Side-Chain Substitutions in a Minibinder Against a Bacteroides Metallohydrolase

The target was a D-Ala-D-Ala carboxypeptidase family metallohydrolase from Bacteroides.

Target sequence: MKYFTLKELSRSNVAETLGIENTPQGDSVYNLKQLVNNVLDPARAFIGGPITVTSGYRSRELNRIIGGAVASQHCTGHAADITCNAKKIQLLYHYIANYLKFDQLIYYVDRNFIHISYVSHRKNRQQIIVKCSTIHGLL

Starting minibinder sequence: QEEDESSEDRDEIADEMEFFVIEIIKLYKSGSSKEAIREAIEEYRKFAREHPGYSPDGAEELADRLEKRFAQ

Structure prediction before any mutation:
Amino acid sequence: MKYFTLKELSRSNVAETLGIENTPQGDSVYNLKQLVNNVLDPARAFIGGPITVTSGYRSRELNRIIGGAVASQHCTGHAADITCNAKKIQLLYHYIANYLKFDQLIYYVDRNFIHISYVSHRKNRQQIIVKCSTIHGLL
Amino acid sequence: QEEDESSEDRDEIADEMEFFVIEIIKLYKSGSSKEAIREAIEEYRKFAREHPGYSPDGAEELADRLEKRFAQ
């Protein structure tokens, strides 16, 4: 892990606000390291500037409160939500999509962040979803 | 197989719900008015009501906590 720490990948503004424990343990730690080594570190090296982890590991309680599904990849340490400089985030998306192995890549265009997951070389789906103003954000 | 649930991509809604909470916190830290913070909290409530994966009790409770902490 070159550019990221486990502490950074488990930090949550929501958990801090609500006083919820959000510490990864066991297999979640291993999975977070695989996500960093296979995706986040290469992506950071390519983009040449900071990548911010806005949400990484989510404890079951944190995930439940924000309305997440029981089977969330954040709860197992397979996923992180990231952003970077707004002028570079589309380039970051294209790099991951075209050059890295991952399980799920979701680009939230109007919200300027990316959800990325990694499971294993054998189980990764290479699934890509691009979301553009699917909510009634006019409201 | 039970893994058909992966096709629903349930993290999509949770990721967007958390996005709203993170943005509310950013508004507070940047010194935005209480009115702007209350409006952002209302957008969070609206999003949660409109989308699958919303937990009515959870999201309304979270919105109430944010209002008390950041918009009083």
């Amino acid at each position: 892990m070159k550019y990221f720490t486990l502490k950074e990948l488990s930090r949550s503004n929501v958990a801090e606000t609500l006083g919820i424990e959000n510490t990864p343990q066991g297999d979640s730690v291993y999975n977070l390291k695989q996500l960093v080594n296979n995706v986040l570190d290469p992506a950071r090296a390519f983009i040449g500037g900071p990548i911010t982890v806005t949400s990484g590991y989510r404890s079951r309680e944190l995930n439940r409160i924000i309305g997440g599904a029981v089977a969330s990849q954040h709860c197992t340490g397979h996923a992180a939500d990231i952003t970077c400089n707004a002028k570079k985030i589309q380039l970051l998306y294209h790099y991951i999509a075209n050059y890295l192995k991952f399980d799920q890549l979701i680009y939230y265009v109007d919200r300027n962040f990316i959800h990325i997951s990694y499971v294993s070389h054998r189980k990764n789906r290479q699934q890509i979803i691009v979301k553009c103003s699917t909510i009634h954000g006019l409201l | 197989q039970e893994e058909d649930e992966s096709s629903e991509d349930r993290d999509e809604i949770a990721d967007e719900m958390e996005f709203f909470v993170i943005e509310i916190i950013k508004l507070y830290k940047s010194g935005s008015s209480k009115e702007a913070i209350r409006e952002a909290i209302e957008e969070y409530r609206k999003f949660a009501r409109e989308h699958p994966g919303y937990s009515p009790d959870g999201a309304e409770e979270l919105a109430d906590r944010l209002e008390k902490r950041f918009a009083q």

All structures and binding effects described here were predicted computationally, not measured.

The first mutant combined D11A and E18D and was predicted to destabilize the complex severely. In the starting binder's first helix, Asp11 had hydrogen-bonded to the target's Ser72 and Gln73 backbone, while Glu18 had formed a hydrogen bond with Ser55 and a salt bridge with Arg58. Alanine removes a carboxylate and aspartate shortens its reach, but the mutant could not be placed reliably, and the loss could not be assigned to either substitution.

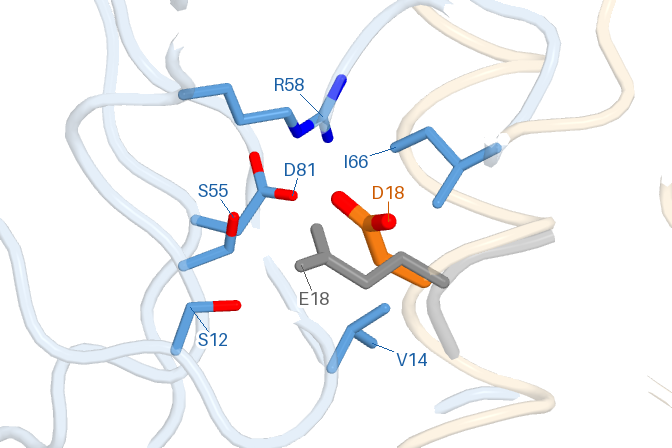
E18D, overlaid on the earlier design's pose near Ser55, Arg58 and Ile66, with the old side chain gray, the new one orange and target residues blue. Throughout, dashed lines are the polar contacts of just the one model drawn; the text follows the consensus of the predictions, so the two can differ.

D15S with H51Y left the modelled interaction about as strong as before. Asp15, in the first helix, had formed a salt bridge with the target's Arg58 and hydrogen bonds with His74, Tyr108 and His115; serine merely rested against Phe113. Loop residue Tyr51 reached the target's Ile135 and Leu138, and the binder shifted so that its Asp11 paired with Arg58. These additions may have offset the losses, but the starting design remained the incumbent.

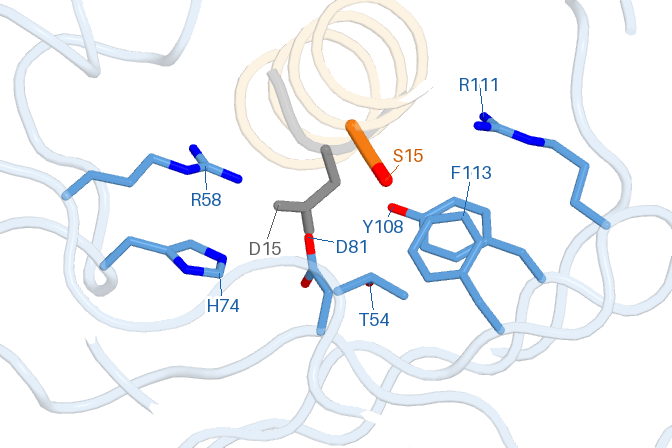
D15S among the target's Arg58, His74, Asp81, Tyr108 and Phe113.

Pairing D11T with R69K produced no clear predicted change. The binder repositioned, with Thr11 lying against the target's Tyr108 and Phe113 instead of bonding to Ser72. In the third helix, Lys69 preserved the arginine's hydrogen bond to the backbone of the target's Thr17, as suits an exchange between long, basic side chains. Neither substitution was retained.

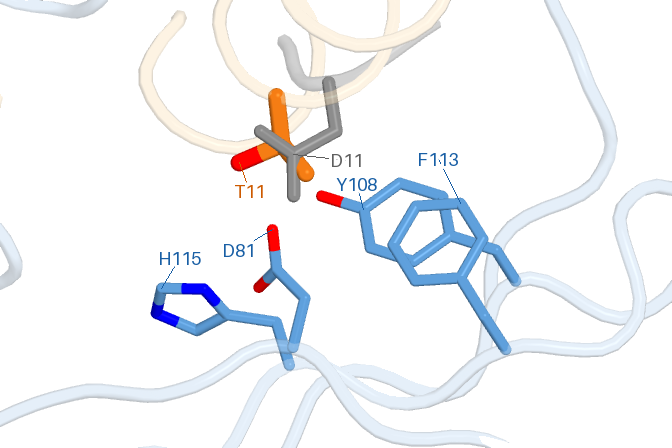
D11T near the target's Tyr108, Phe113 and His115, with the old binder overlaid on the new pose.

G58A was predicted to improve binding, and this mutant became the incumbent. Both glycine and alanine at this third-helix position only grazed the target's Ile65. Elsewhere, the binder's Ile25 met Thr17 and its Arg65 left Leu18. The contacts offered little explanation, although alanine favors helices more than glycine does and may have steadied this one.

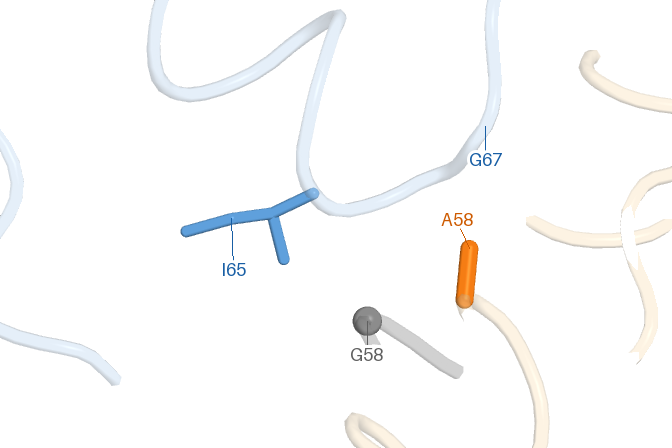
G58A beside the target's Ile65 and Gly67.

The modelled interaction was essentially unchanged by I22L, which was not kept. Isoleucine, in the first helix, had brushed the target's Val14 and Thr54, whereas leucine sat more fully against Val14. The position apparently accepted either aliphatic shape.

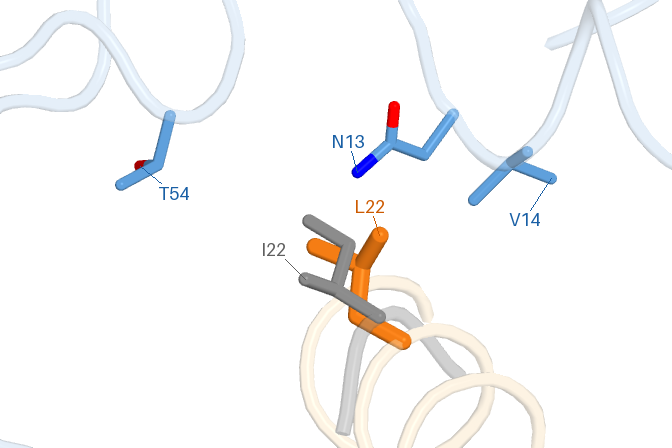
I22L near the target's Asn13, Val14 and Thr54.

L62W together with R69M gave a large predicted loss. Leu62, in the third helix, had nestled against the target's Leu18, Ile65 and Ile66, and Arg69 had bonded to the Thr17 backbone. Tryptophan may have been too bulky for that hydrophobic patch, and methionine cannot donate the same hydrogen bond. With no dependable placement for the mutant, neither explanation could be checked.

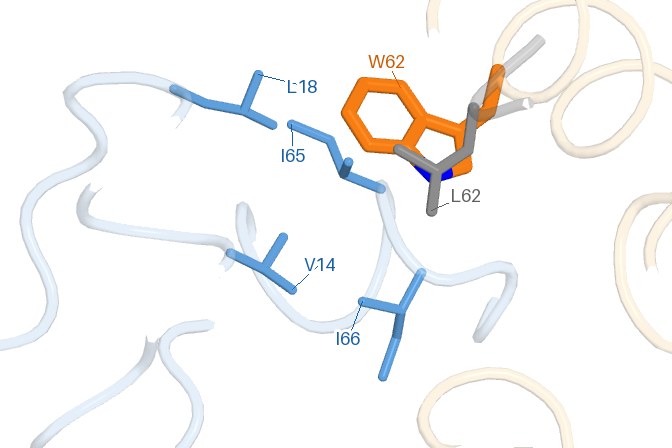
L62W with the target's Val14, Leu18, Ile65 and Ile66.

On its own, E18D was predicted to impair binding. Glutamate had reached the target's Ser55, Arg58 and Ile66, but aspartate, one methylene shorter, made only glancing contact with Val14 and Thr54. The binder also moved, and its Asp15 lost hydrogen bonds to His74 and Tyr108. Since the charge was conserved, reach appeared to be what mattered, and this may have contributed to the first mutant's result.

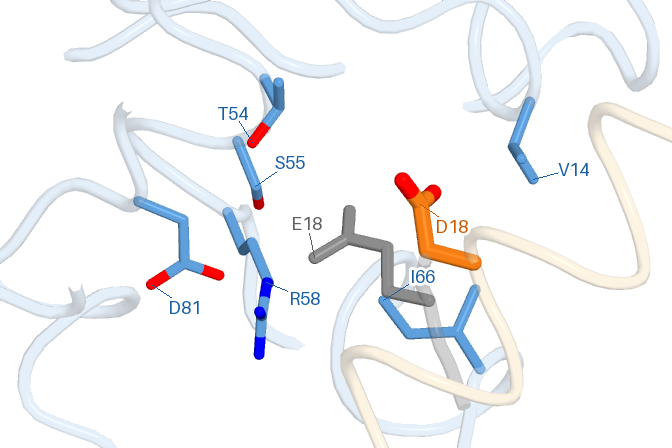
E18D among the target's Val14, Thr54, Ser55, Arg58 and Ile66.

The mutant carrying F47E and R69K was predicted to stabilize the complex substantially, and it replaced the incumbent. Phe47, in the second helix, had scarcely reached the target's Arg111; glutamate instead lay against Ile135 and His136. The binder's Glu16 also gained hydrogen bonds to Ser133 and the Thr134 backbone, while Lys69 kept the contacts with Thr17. Closer engagement of the target's C-terminal loop was a plausible cause, although F47E was never tested alone.

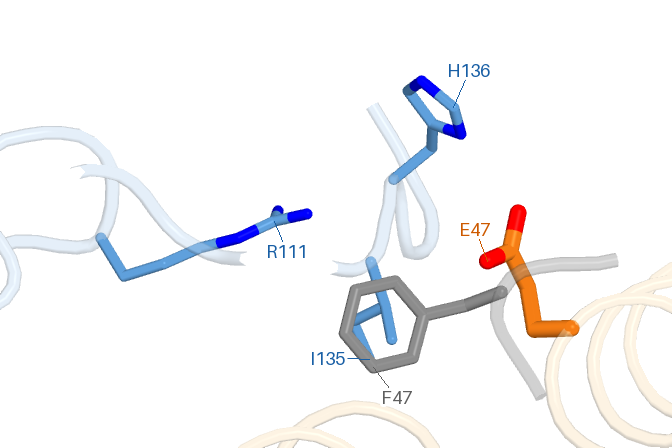
F47E with the target's Arg111, Ile135 and His136.

E2N made no appreciable difference to predicted binding and was set aside. Neither residue held a steady contact with the target, so removing a charge at the start of the first helix presumably had little to affect.

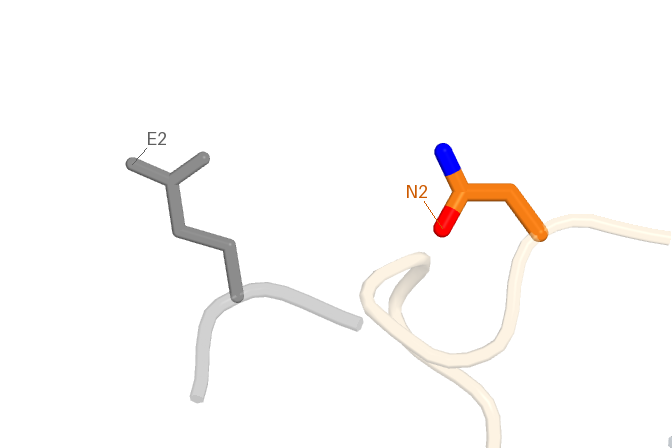
E2N, with the old binder overlaid on the new pose and no target residue close enough to be drawn.

With L62F, the modelled interaction became much weaker. Phenylalanine touched the target's Leu18 and Ile65 just as leucine had, yet the binder's Glu16 lost hydrogen bonds to Thr134 and the Ile135 backbone, and its Phe19 left Phe113. The local contacts did not explain the loss. A larger, rigid ring may have disturbed the seating of the helices, which would also fit the earlier mutant with tryptophan here.

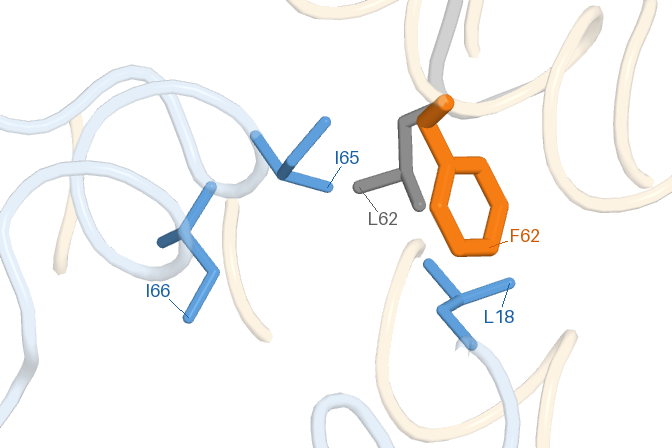
L62F against the target's Leu18, Ile65 and Ile66.

E12I and F19H, both in the first helix, together yielded a predicted gain and were carried forward. Ile12 gave up glutamate's salt bridge with the target's Lys131 but made nonpolar contact with Ile106, Tyr108 and Lys131. His19 preserved phenylalanine's contact with Phe113, approached Asp81 and hydrogen-bonded to Thr54. A hydrophobic side chain seemed to suit the former site and a polar ring the latter, though their contributions were not separated. The binder's Glu8 also gained hydrogen bonds to Gln104 and Gln127.

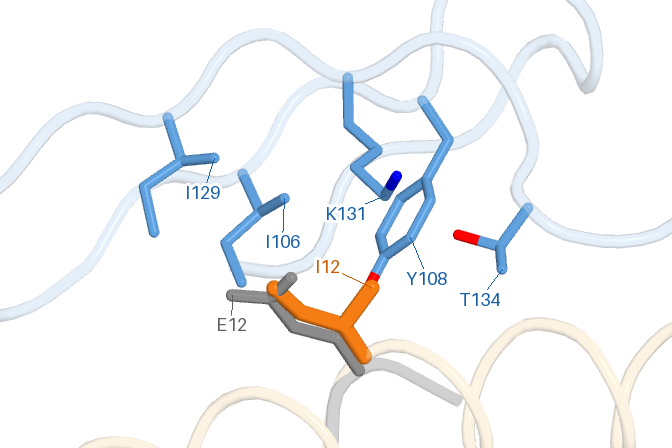
E12I near the target's Ile106, Tyr108 and Lys131.

Combining D11T with H51Y was predicted to destabilize the complex. Asp11 had bonded to the backbone of the target's Ala69 and rested on Ser72, whereas threonine only skimmed Gln104, Ile106, Tyr108 and His115. Tyr51 retained histidine's contact with Ile135 but not with Thr134. The binder's Glu8, Asp15 and Glu16 also lost hydrogen bonds. Each substitution had appeared in a neutral mutant earlier, so the cost may have depended on the surrounding sequence.

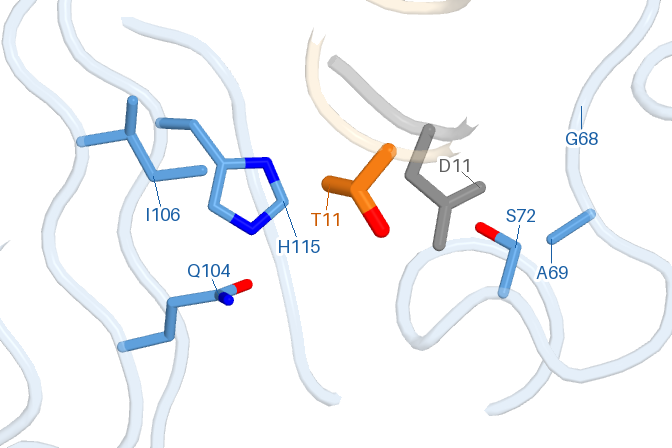
D11T near the target's Ala69, Ser72, Gln104 and His115.

When D11T was accompanied by E8D, predicted binding stayed level with the incumbent's. Thr11 again lost its hold on the target's Ala69 and Ser72. Asp8, a helical turn away, maintained glutamate's hydrogen bonds to Gln104 and Gln127 and added contact with Ile129. The shorter acid could apparently still reach its partners, but the pair was not adopted.

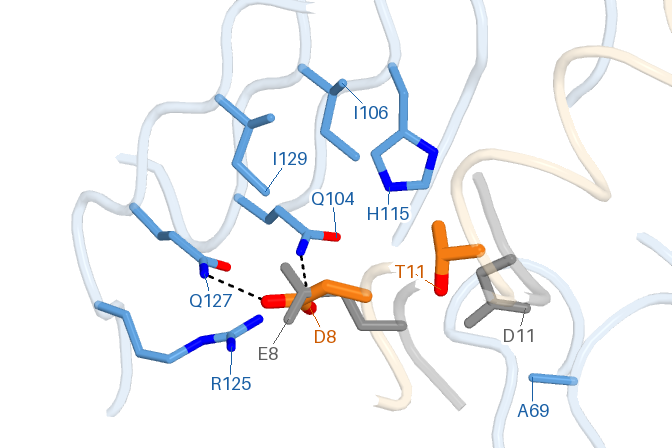
E8D and D11T with the target's Ala69, Gln104, Gln127 and Ile129.

E8D alone was likewise predicted to be neutral. This time aspartate made only marginal contact with the target's Gln104 and Gln127, suggesting that the hydrogen bonds from this position contributed little. Glu8 was left in place.

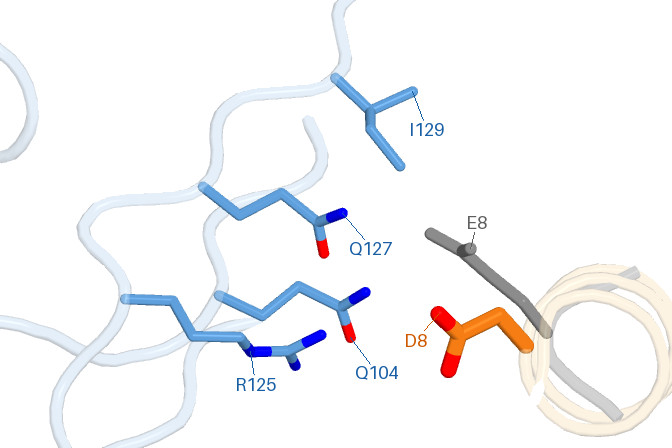
E8D near the target's Gln104, Arg125, Gln127 and Ile129.

E23W brought neither a predicted gain nor a loss, and the incumbent stood. Glutamate, in the first helix, had leaned on the target's Leu138, while tryptophan met the terminal Leu139 instead. The large ring seemed only to trade one peripheral contact for another.

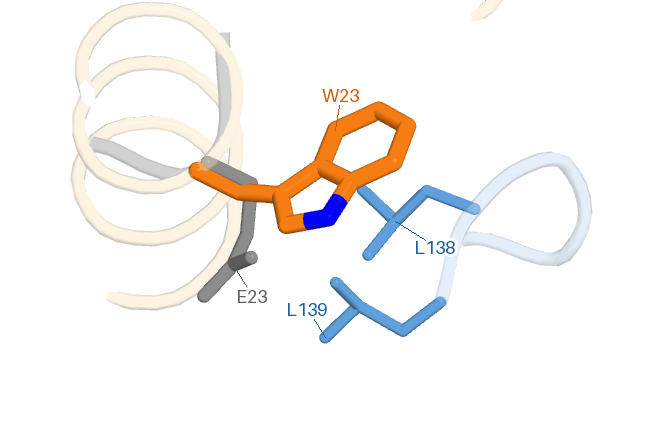
E23W beside the target's Leu138 and Leu139.

Tested singly, D11T left the modelled interaction much as it was and was not retained. The contacts with the target's Ala69 and Ser72 disappeared again, as did the hydrogen bond from the binder's Asp15 to His74. These were apparently dispensable, which implicated H51Y, or its combination with D11T, in the earlier predicted loss.

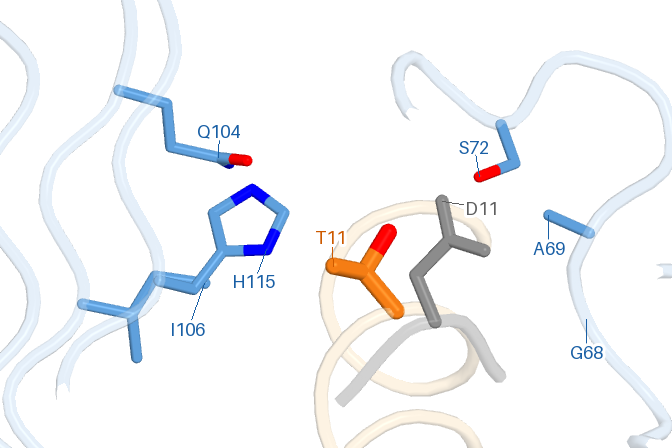
D11T among the target's Gly68, Ala69, Ser72 and His115.

H51R had no clear effect on predicted binding and was not adopted. Histidine had lain against the target's Thr134 and Ile135; arginine left both and brought its positive charge near Arg111. The binder's Glu16 also lost hydrogen bonds to Ser133 and the Thr134 backbone. The contacts did not explain why these changes were tolerated.

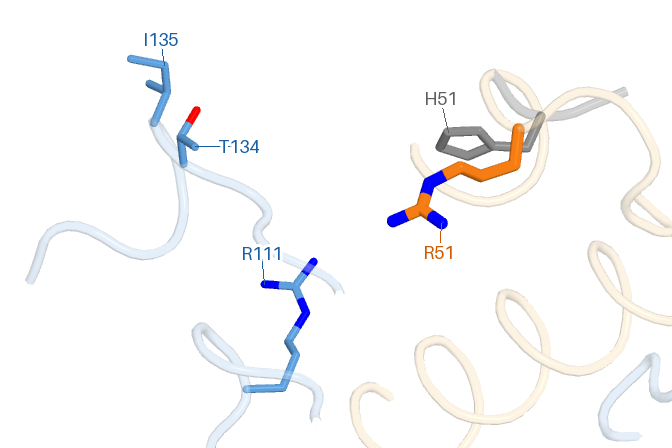
H51R near the target's Arg111, Thr134 and Ile135.

The best design overall carried E12I, F19H, F47E, G58A and R69K. It was predicted to bind far better than the starting design, and its interface was modelled with confidence.

Final minibinder sequence: QEEDESSEDRDIIADEMEHFVIEIIKLYKSGSSKEAIREAIEEYRKEAREHPGYSPDAAEELADRLEKKFAQ

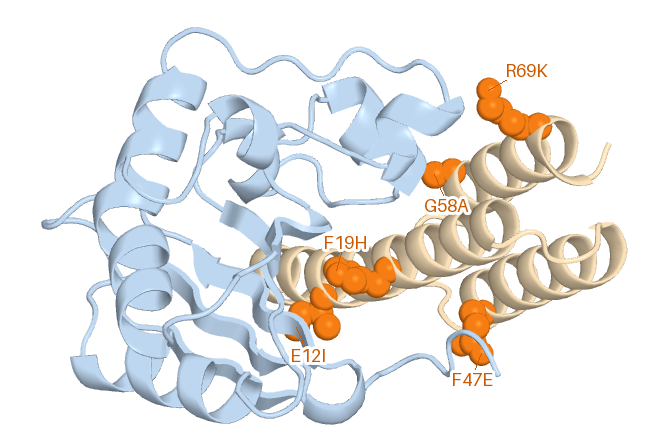
The whole final complex, with the target pale blue, the binder pale orange and side chains that differ from the start as orange spheres.

The predictions favored a first helix that matched the target's polar and nonpolar patches. Binder position 18 needed glutamate's length to reach the target's Ser55 and Arg58. Asp15 bonded to Arg58, His74, Tyr108 and His115, although its replacement was tolerated in one double mutant. Hydrophobic isoleucine at position 12, against Ile106 and Tyr108, and hydrogen-bonding histidine at position 19, beside Thr54, were favored as a pair.

On one flank, the models favored engaging the target's loop from Ser133 to Leu138 through the binder's Glu16, Phe20, Glu47 and His51, with the largest predicted gain coming when Glu47 arrived alongside Lys69. On the other, they favored alanine over glycine at position 58, leucine at position 62 against the target's Leu18 and Ile65, and a basic residue at position 69 beside Thr17. The substitutions tried singly at positions 2, 8, 11, 22 and 23 mattered little. The predictions argued against shortening Glu18, placing an aromatic ring at position 62, or combining Thr11 with Tyr51.